# A minibinder against a DUF223 protein from Lactuca

The target is a DUF223 domain-containing protein from Lactuca, and the sequence shown may be a single domain of it. The binder is a helical miniprotein of 91 residues.

Target sequence: MATPNITLIADVDVLRDDLTLKVRVINLWKHMSFNNKDDIWSIELILLDEQGTKIQATVWKKFLYRFKNIFKDGSAFYITSPSFASQKPDSFKITPQDQKLTFVQQTVVKECAEFSGSIFGFSFVDYQTVLSLQHPEDLSIDVIGLVVAITEMMKDNPDRSRHRLTIHIQDASGLQVHVNLWGDYAYKMQDYIDKNPPNQRVVVIIQFAKITVWRDRPSVNTYFTSSKLFINSDIDDINLFKKSLDGDDHPNSSSNTISVIESKQLSELDDFIVKTKLKTIAEIFEPLSIFI

Starting binder: ETLAEAFEEIQKDNGDIILFLRYLKKKKDPNSAAARAIVLKYRDQINEIFESDDDDYEEKLIEVFREGLKAFGVSDEEVDELVELFKKRFQ

Folding the sequences together gives this model.
Amino acid sequence: MATPNITLIADVDVLRDDLTLKVRVINLWKHMSFNNKDDIWSIELILLDEQGTKIQATVWKKFLYRFKNIFKDGSAFYITSPSFASQKPDSFKITPQDQKLTFVQQTVVKECAEFSGSIFGFSFVDYQTVLSLQHPEDLSIDVIGLVVAITEMMKDNPDRSRHRLTIHIQDASGLQVHVNLWGDYAYKMQDYIDKNPPNQRVVVIIQFAKITVWRDRPSVNTYFTSSKLFINSDIDDINLFKKSLDGDDHPNSSSNTISVIESKQLSELDDFIVKTKLKTIAEIFEPLSIFI
Amino acid sequence: ETLAEAFEEIQKDNGDIILFLRYLKKKKDPNSAAARAIVLKYRDQINEIFESDDDDYEEKLIEVFREGLKAFGVSDEEVDELVELFKKRFQ
């Protein structure tokens, strides 16, 4: 296909049937059936256009036979004649639009060799916005920070996806935000800490995370499999953040130490976080019963 | 051209009932906010059926198609004809 007329995500009219979008897949995961964990319920995507606008997209089970093997994280595509669906009321929004893109029988997907947009589509929220409770709990958040404290892995539930590691992250001004890493995210962080020198500066990005508030105290949580975790990755955003720490006249070598958080002081917060995680899982796996 | 002929032509081109509802909007009331609201309502109901893991999704699609046709003022006789054409897809 030569260069088609491209519609930007911000300009979409959801009732047009002749749109072509040019997008990069910046996240991709399979949503598994609750009753049969070997059965795919949907394929979920986060798409980014060249203007930096993001949109959620879904391949429903009915259309998996056409689309399940097309998409790769980081690859760019032309998507012609997609359909759209309303986001469910009160659902967690990974992207802010009221609509998500859906793939239907007439939809055509072709690989795109050139994409000049952002690689990752970060939209960082400052720590003051988090700490002042000004970010909605039903909208995803991206944060960057220096790891200054970490817990032991909490394995109260035998299910690996329910295992949790809490970190405290700090911005250049010294404000701190608490982050809960769940499941594979927790193990990715633990593996990094185990394999690297203990006085190493560790900068992380948590993308597409969810805020939970307990007694006016916010925490940032990885959300099922839709979040992305970057740990000291060689990317511009982390390198620039590290430089902002080096530009201060404050001592930085002794401040690279990661403190261990005592687990018994977290038990009440742990109970709330576990209960919140369980509610969110039920909301995903019981879509029709949730609307009543 | 009859509505049944238009529906069969959309079906040959791998269309779906959402596409036929868009066709009805375009034919009967292309610029109406009310017609736009009807298409979006039934589009969302069809998407909820696609999302569900129910074995009876075909019966639900038939009900939504019938309701969408009636919302556009399609006569009872034409509704019955179109629904029978749609049911053939599940044989």

The target site combines strand residues, including W41, S83 to S86, Q99 and T102, with three loop segments: D13 to D17, W60 to F63 and V104 to Q106. All structures and binding effects described here are computed, not measured.

## Trial 1: R22K

R22K, in helix 2, is predicted to enhance affinity over the starting design. The start has no reliable placement on the target, whereas the variant settles with K22 against target L15, hydrogen-bonded to its backbone and salt-bridged to target D17. Both side chains are positive, so lysine's shorter reach or smaller tip may fit better. The variant becomes the running best.

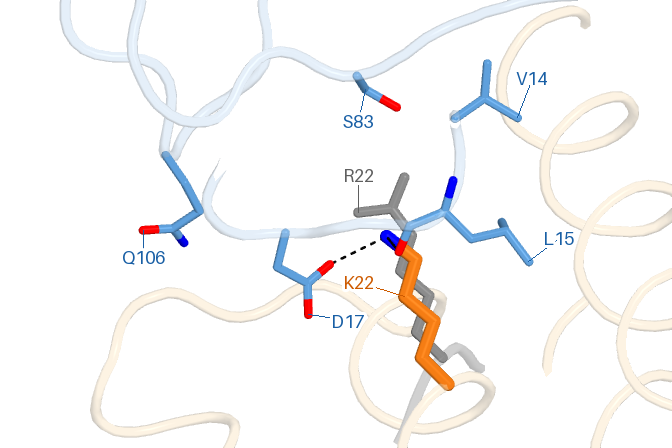
R22K near target L15 and D17, with the old side chain gray, the new one orange and target residues blue. Only one of the repeated predictions is pictured each time, with dashes for its possible hydrogen bonds; the discussion ignores those that don't recur across predictions.

## Trial 2: N14S and L19N

The predicted affinity of the N14S/L19N variant, set against the running best, comes out ahead. Before and after, binder loop position 14 only grazes target Q105 and Q106, and position 19 in helix 2 only grazes target D17. These contacts do not explain the gain, and neither mutation can be credited alone. Both are kept.

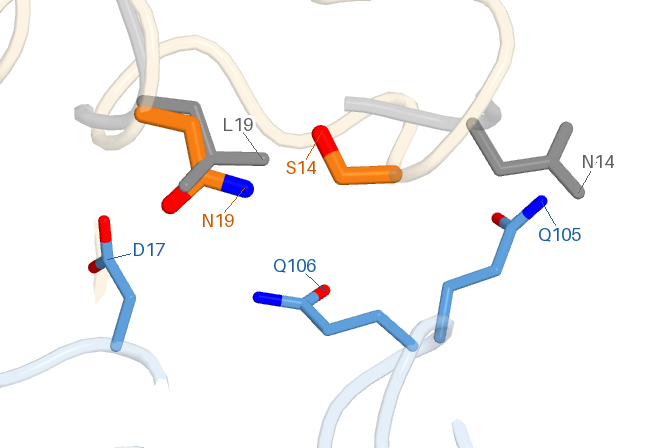
N14S and L19N with target D17, Q105 and Q106.

## Trial 3: R36K

R36K, in helix 3, versus the running best: the predicted binding advantage goes to the running best. Lysine still rests against target L15 but loses arginine's salt bridge to target D13, and binder K22 loses its bridge to target D17. Charge alone seems insufficient here, perhaps because reaching D13 takes arginine's longer side chain.

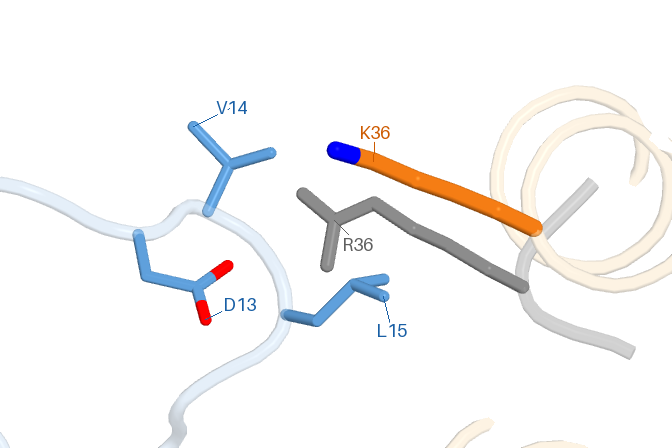
R36K with target D13, V14 and L15.

## Trial 4: F50Y

F50Y, in helix 3, is modelled as affinity-enhancing. Tyrosine retains phenylalanine's packing with target K62 and F63, adds target W60, and forms a backbone-to-backbone hydrogen bond with K62. Elsewhere, binder K25 meets target L15, binder N47 hydrogen-bonds to target W60, and binder D53 meets target K62. Since the new bond at position 50 does not use the hydroxyl, the benefit may come from better seating of the whole helix. Y50 is carried forward.

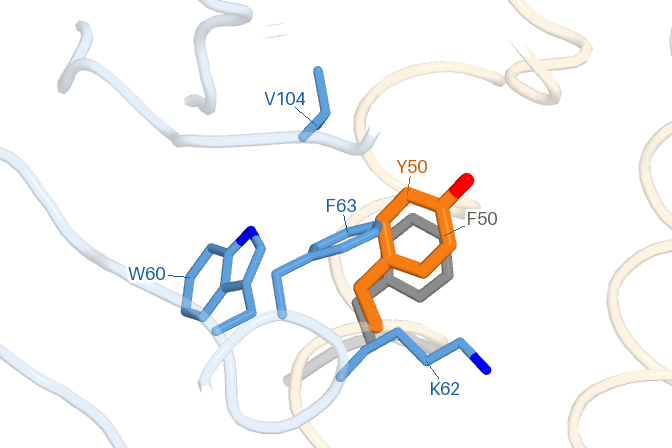
F50Y with target W60, K62, F63 and V104.

## Trial 5: R36P and D53E

The computed affinity of the R36P/D53E variant comes out far behind the running best. Proline gives up the salt bridge to target D13 and probably strains helix 3. Binder loop residue 53 leaves target K61 and K62 for S33 and W41, while the hydrogen bonds gained in trial 4 disappear. Either mutation could be responsible.

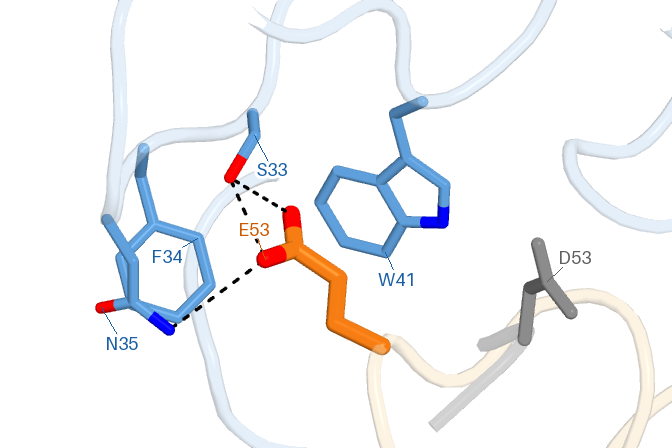
D53E near target S33 and W41, with the old binder laid onto the new pose.

## Trial 6: D44S

Between D44S, in helix 3, and the running best, predicted binding strongly favors the running best. Aspartate hydrogen-bonds to both the backbone and side chain of target S86, whereas the shorter serine makes no lasting contact. Binder N47 and Y50 also lose their bonds to target W60 and K62, suggesting that the carboxylate positions the helix. A new salt bridge from binder D53 to target K61 does not compensate.

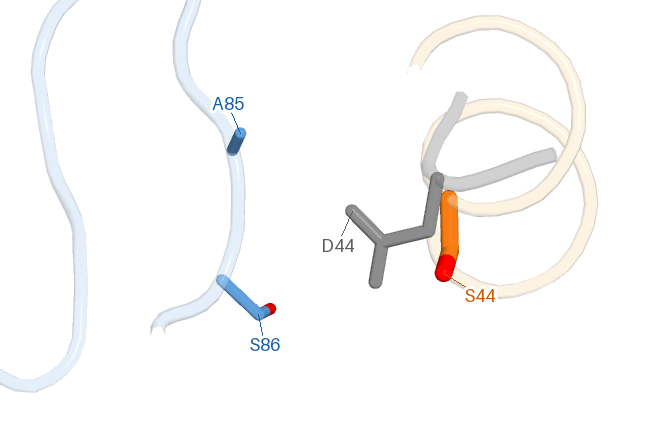
D44S with target A85 and S86.

## Trial 7: K22E

K22E is predicted to reduce affinity sharply. Glutamate loses the hydrogen bond to the backbone of target L15 and scarcely brushes that residue, and binder K25, N47 and Y50 also lose contacts. A carboxylate cannot donate to a backbone carbonyl and is probably repelled by nearby target D17.

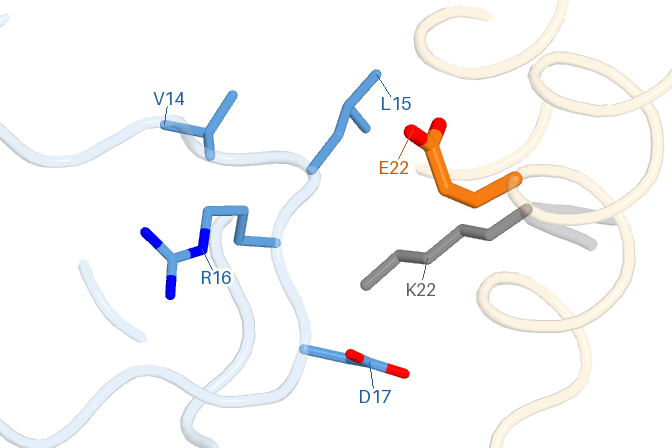
K22E with target L15, R16 and D17.

## Trial 8: R36K and Y50L

Set against the running best, the R36K/Y50L variant falls far behind in expected affinity. It cannot be placed reliably, so its contacts are unknown. R36K alone does less damage in an earlier background, which hints that removing the aromatic ring beside target W60 and F63 adds to the cost.

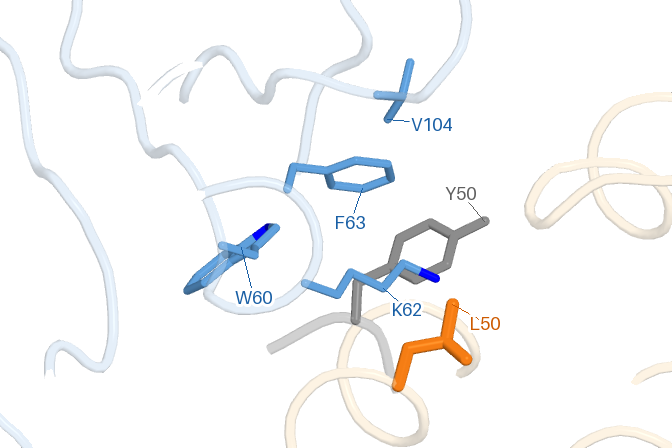
Y50L with target W60, K62, F63 and V104.

## Trial 9: R36H

R36H versus the running best: in modelled binding, the running best has the advantage. Histidine preserves contact with target L15 but not the salt bridge to target D13, as expected of a shorter, mostly neutral side chain.

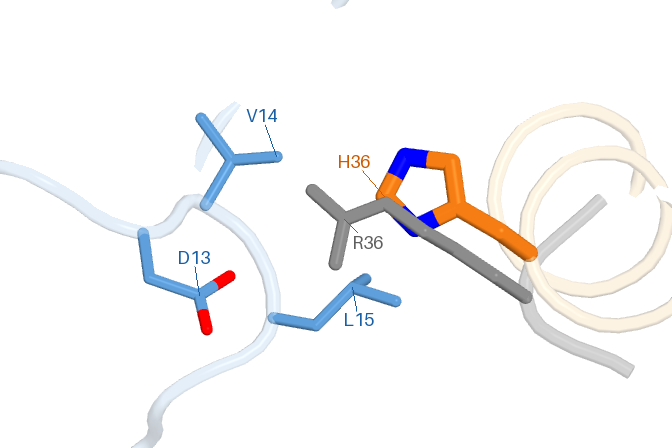
R36H with target D13, V14 and L15.

## Trial 10: N47W and Y57Q

N47W in helix 3 and Y57Q in helix 4 are together computed to be strongly affinity-reducing. No dependable binding arrangement emerges. In the running best, N47 hydrogen-bonds to target W60 and the F84 backbone, while Y57 lies against target K62 and bonds to it. Tryptophan may crowd a polar spot and glutamine may offer less packing surface, but their effects cannot be separated.

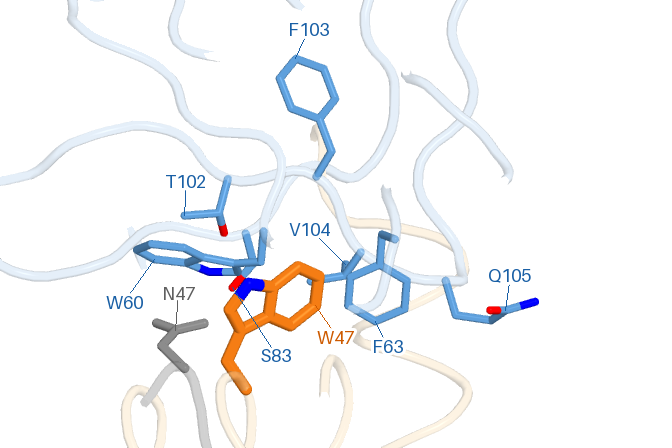
N47W near target W60, S83 and T102, with the variant laid onto the earlier design's pose.

## Trial 11: R36F

The predicted affinity of the R36F variant comes out far behind the running best. Its position on the target becomes uncertain. Phenylalanine might suit target L15, but it cannot pair with target D13, and its rigid ring may be hard to accommodate.

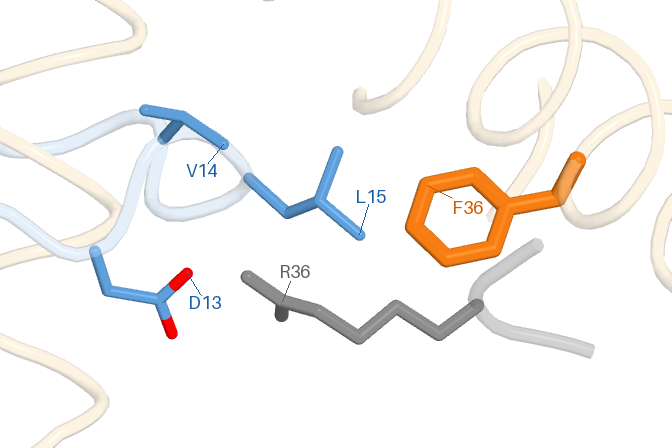
R36F near target D13, V14 and L15, with the variant laid onto the earlier design's pose.

## Trial 12: R43E

R43E, in helix 3, concedes a large predicted binding advantage to the running best. Arginine lies along target F84 and A85 and hydrogen-bonds to the F84 backbone, S86 and Q99. With glutamate, no trustworthy complex is found, plausibly because a shorter acceptor cannot replace this long hydrogen-bond donor.

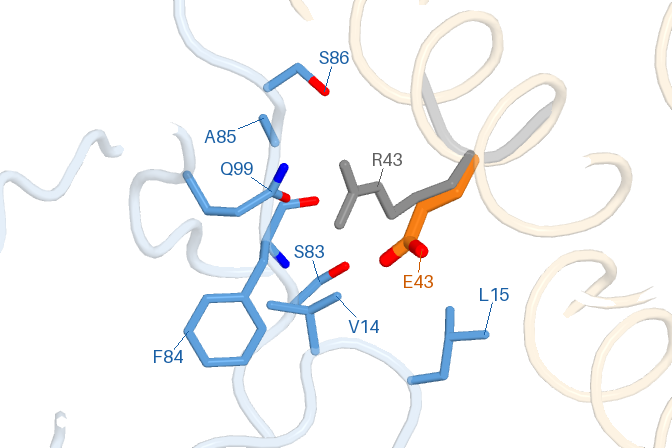
R43E near target F84, S86 and Q99, with the variant laid onto the earlier design's pose.

## Trial 13: L40E and R43A

L40E and R43A, both in helix 3, are predicted to reduce affinity greatly. The binder again lacks a well-defined placement. Alanine cannot make arginine's side-chain hydrogen bonds, and glutamate puts a charge where leucine meets the hydrophobic target L15. Both may contribute.

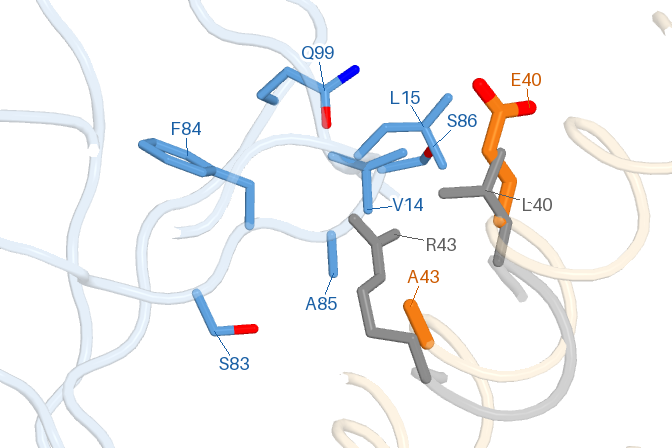
R43A and L40E with target L15, F84, S86 and Q99.

## Trial 14: N47Q

The modelled affinity of the N47Q variant, set against the running best, comes out ahead. Glutamine keeps the hydrogen bond to target W60 and exchanges the one to the F84 backbone for bonds to target S83 and T102, probably through its extra reach. Binder D44 and Y50 gain packing with target S86 and V104, respectively, and the binder's D16 backbone bonds to target Q106, although binder K22 loses its bond to target L15. Q47 is kept.

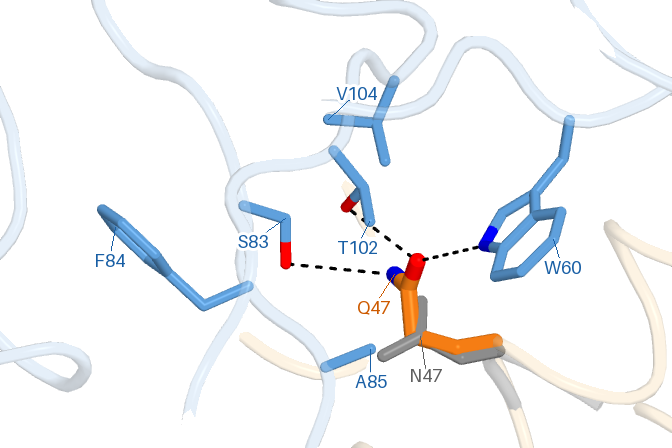
N47Q with target W60, S83, F84 and T102.

## Trial 15: D53G

D53G, in the loop after helix 3, versus the running best: predicted binding favors the running best. Aspartate sits against target K61 and K62, where its negative charge should be welcome, while glycine makes no persistent contact. The salt bridge from binder K22 to target D17 also goes, though K22 regains its bond to target L15.

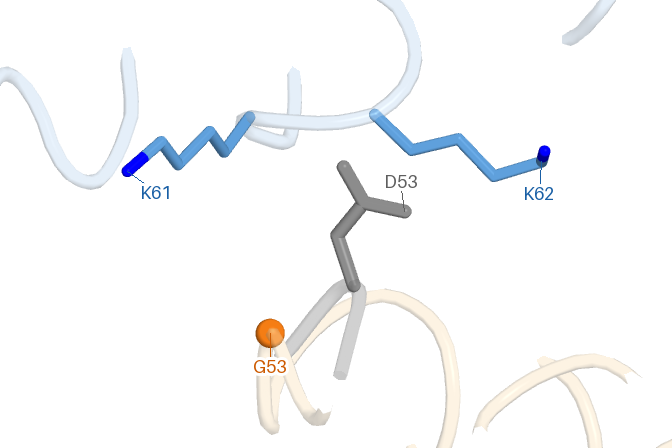
D53G with target K61 and K62.

## Trial 16: R43Q and Y57E

R43Q with Y57E is modelled as strongly affinity-reducing. The binder shifts, and Q43 bonds to the backbone of target V14 in place of arginine's strand partners. Binder E57 forms a salt bridge with target K62, but binder D16, K22 and Y50 lose polar contacts. A new ion pair apparently cannot offset the rearrangement, for which either mutation may share responsibility.

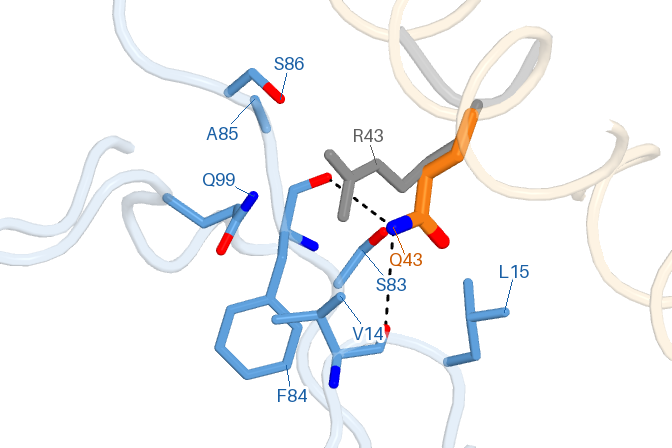
R43Q with target V14, F84, S86 and Q99.

## Trial 17: I62L

The predicted affinity of the I62L variant comes out about even with the running best. Neither side chain at this helix 4 position steadily touches the target. Binder K22 recovers its bond to the target L15 backbone without clear benefit, and the mutation is not kept.

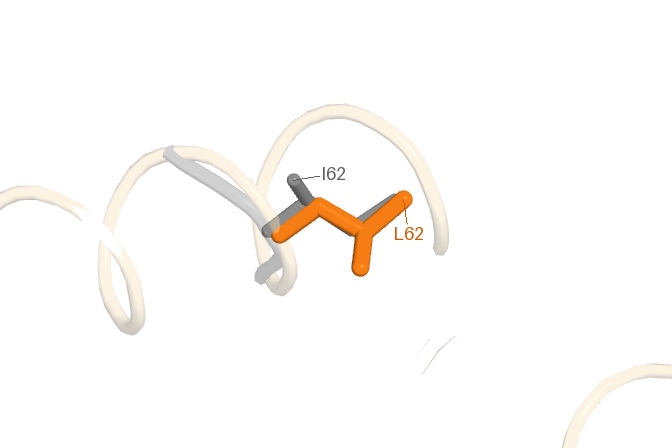
I62L in the binder, with no target residue close enough to be drawn.

## The final design

The best design is that of trial 14, carrying N14S, L19N, R22K, N47Q and F50Y. It has a confidently modelled interface and is predicted to bind far better than the start.

Final binder: ETLAEAFEEIQKDSGDIINFLKYLKKKKDPNSAAARAIVLKYRDQIQEIYESDDDDYEEKLIEVFREGLKAFGVSDEEVDELVELFKKRFQ

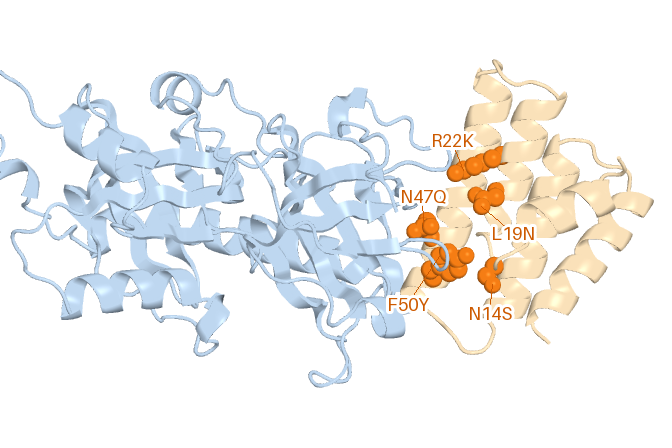
The final complex, with the target pale blue, the binder pale orange and side chains that differ from the start as orange spheres.

## What this target wants from a binder

The predictions favor an interface centered on binder helix 3. It calls for arginine at 36 to reach target D13, arginine at 43 and aspartate at 44 to hydrogen-bond around target S86, glutamine at 47 to span target W60, S83 and T102, and tyrosine at 50 against target W60, K62 and F63.

Around this core, binder V39 and L40 cover target L15, binder K22 and K26 pair with target D17, and binder D53 and Y57 meet target K62. Of these supporting positions, only 22 and 53 are tested singly.

The predictions disfavor charge reversal at binder positions 22 or 43, shortened side chains at 44 or 53, and every tested replacement of R36, even lysine. Reach and hydrogen-bond geometry appear to matter as well as charge.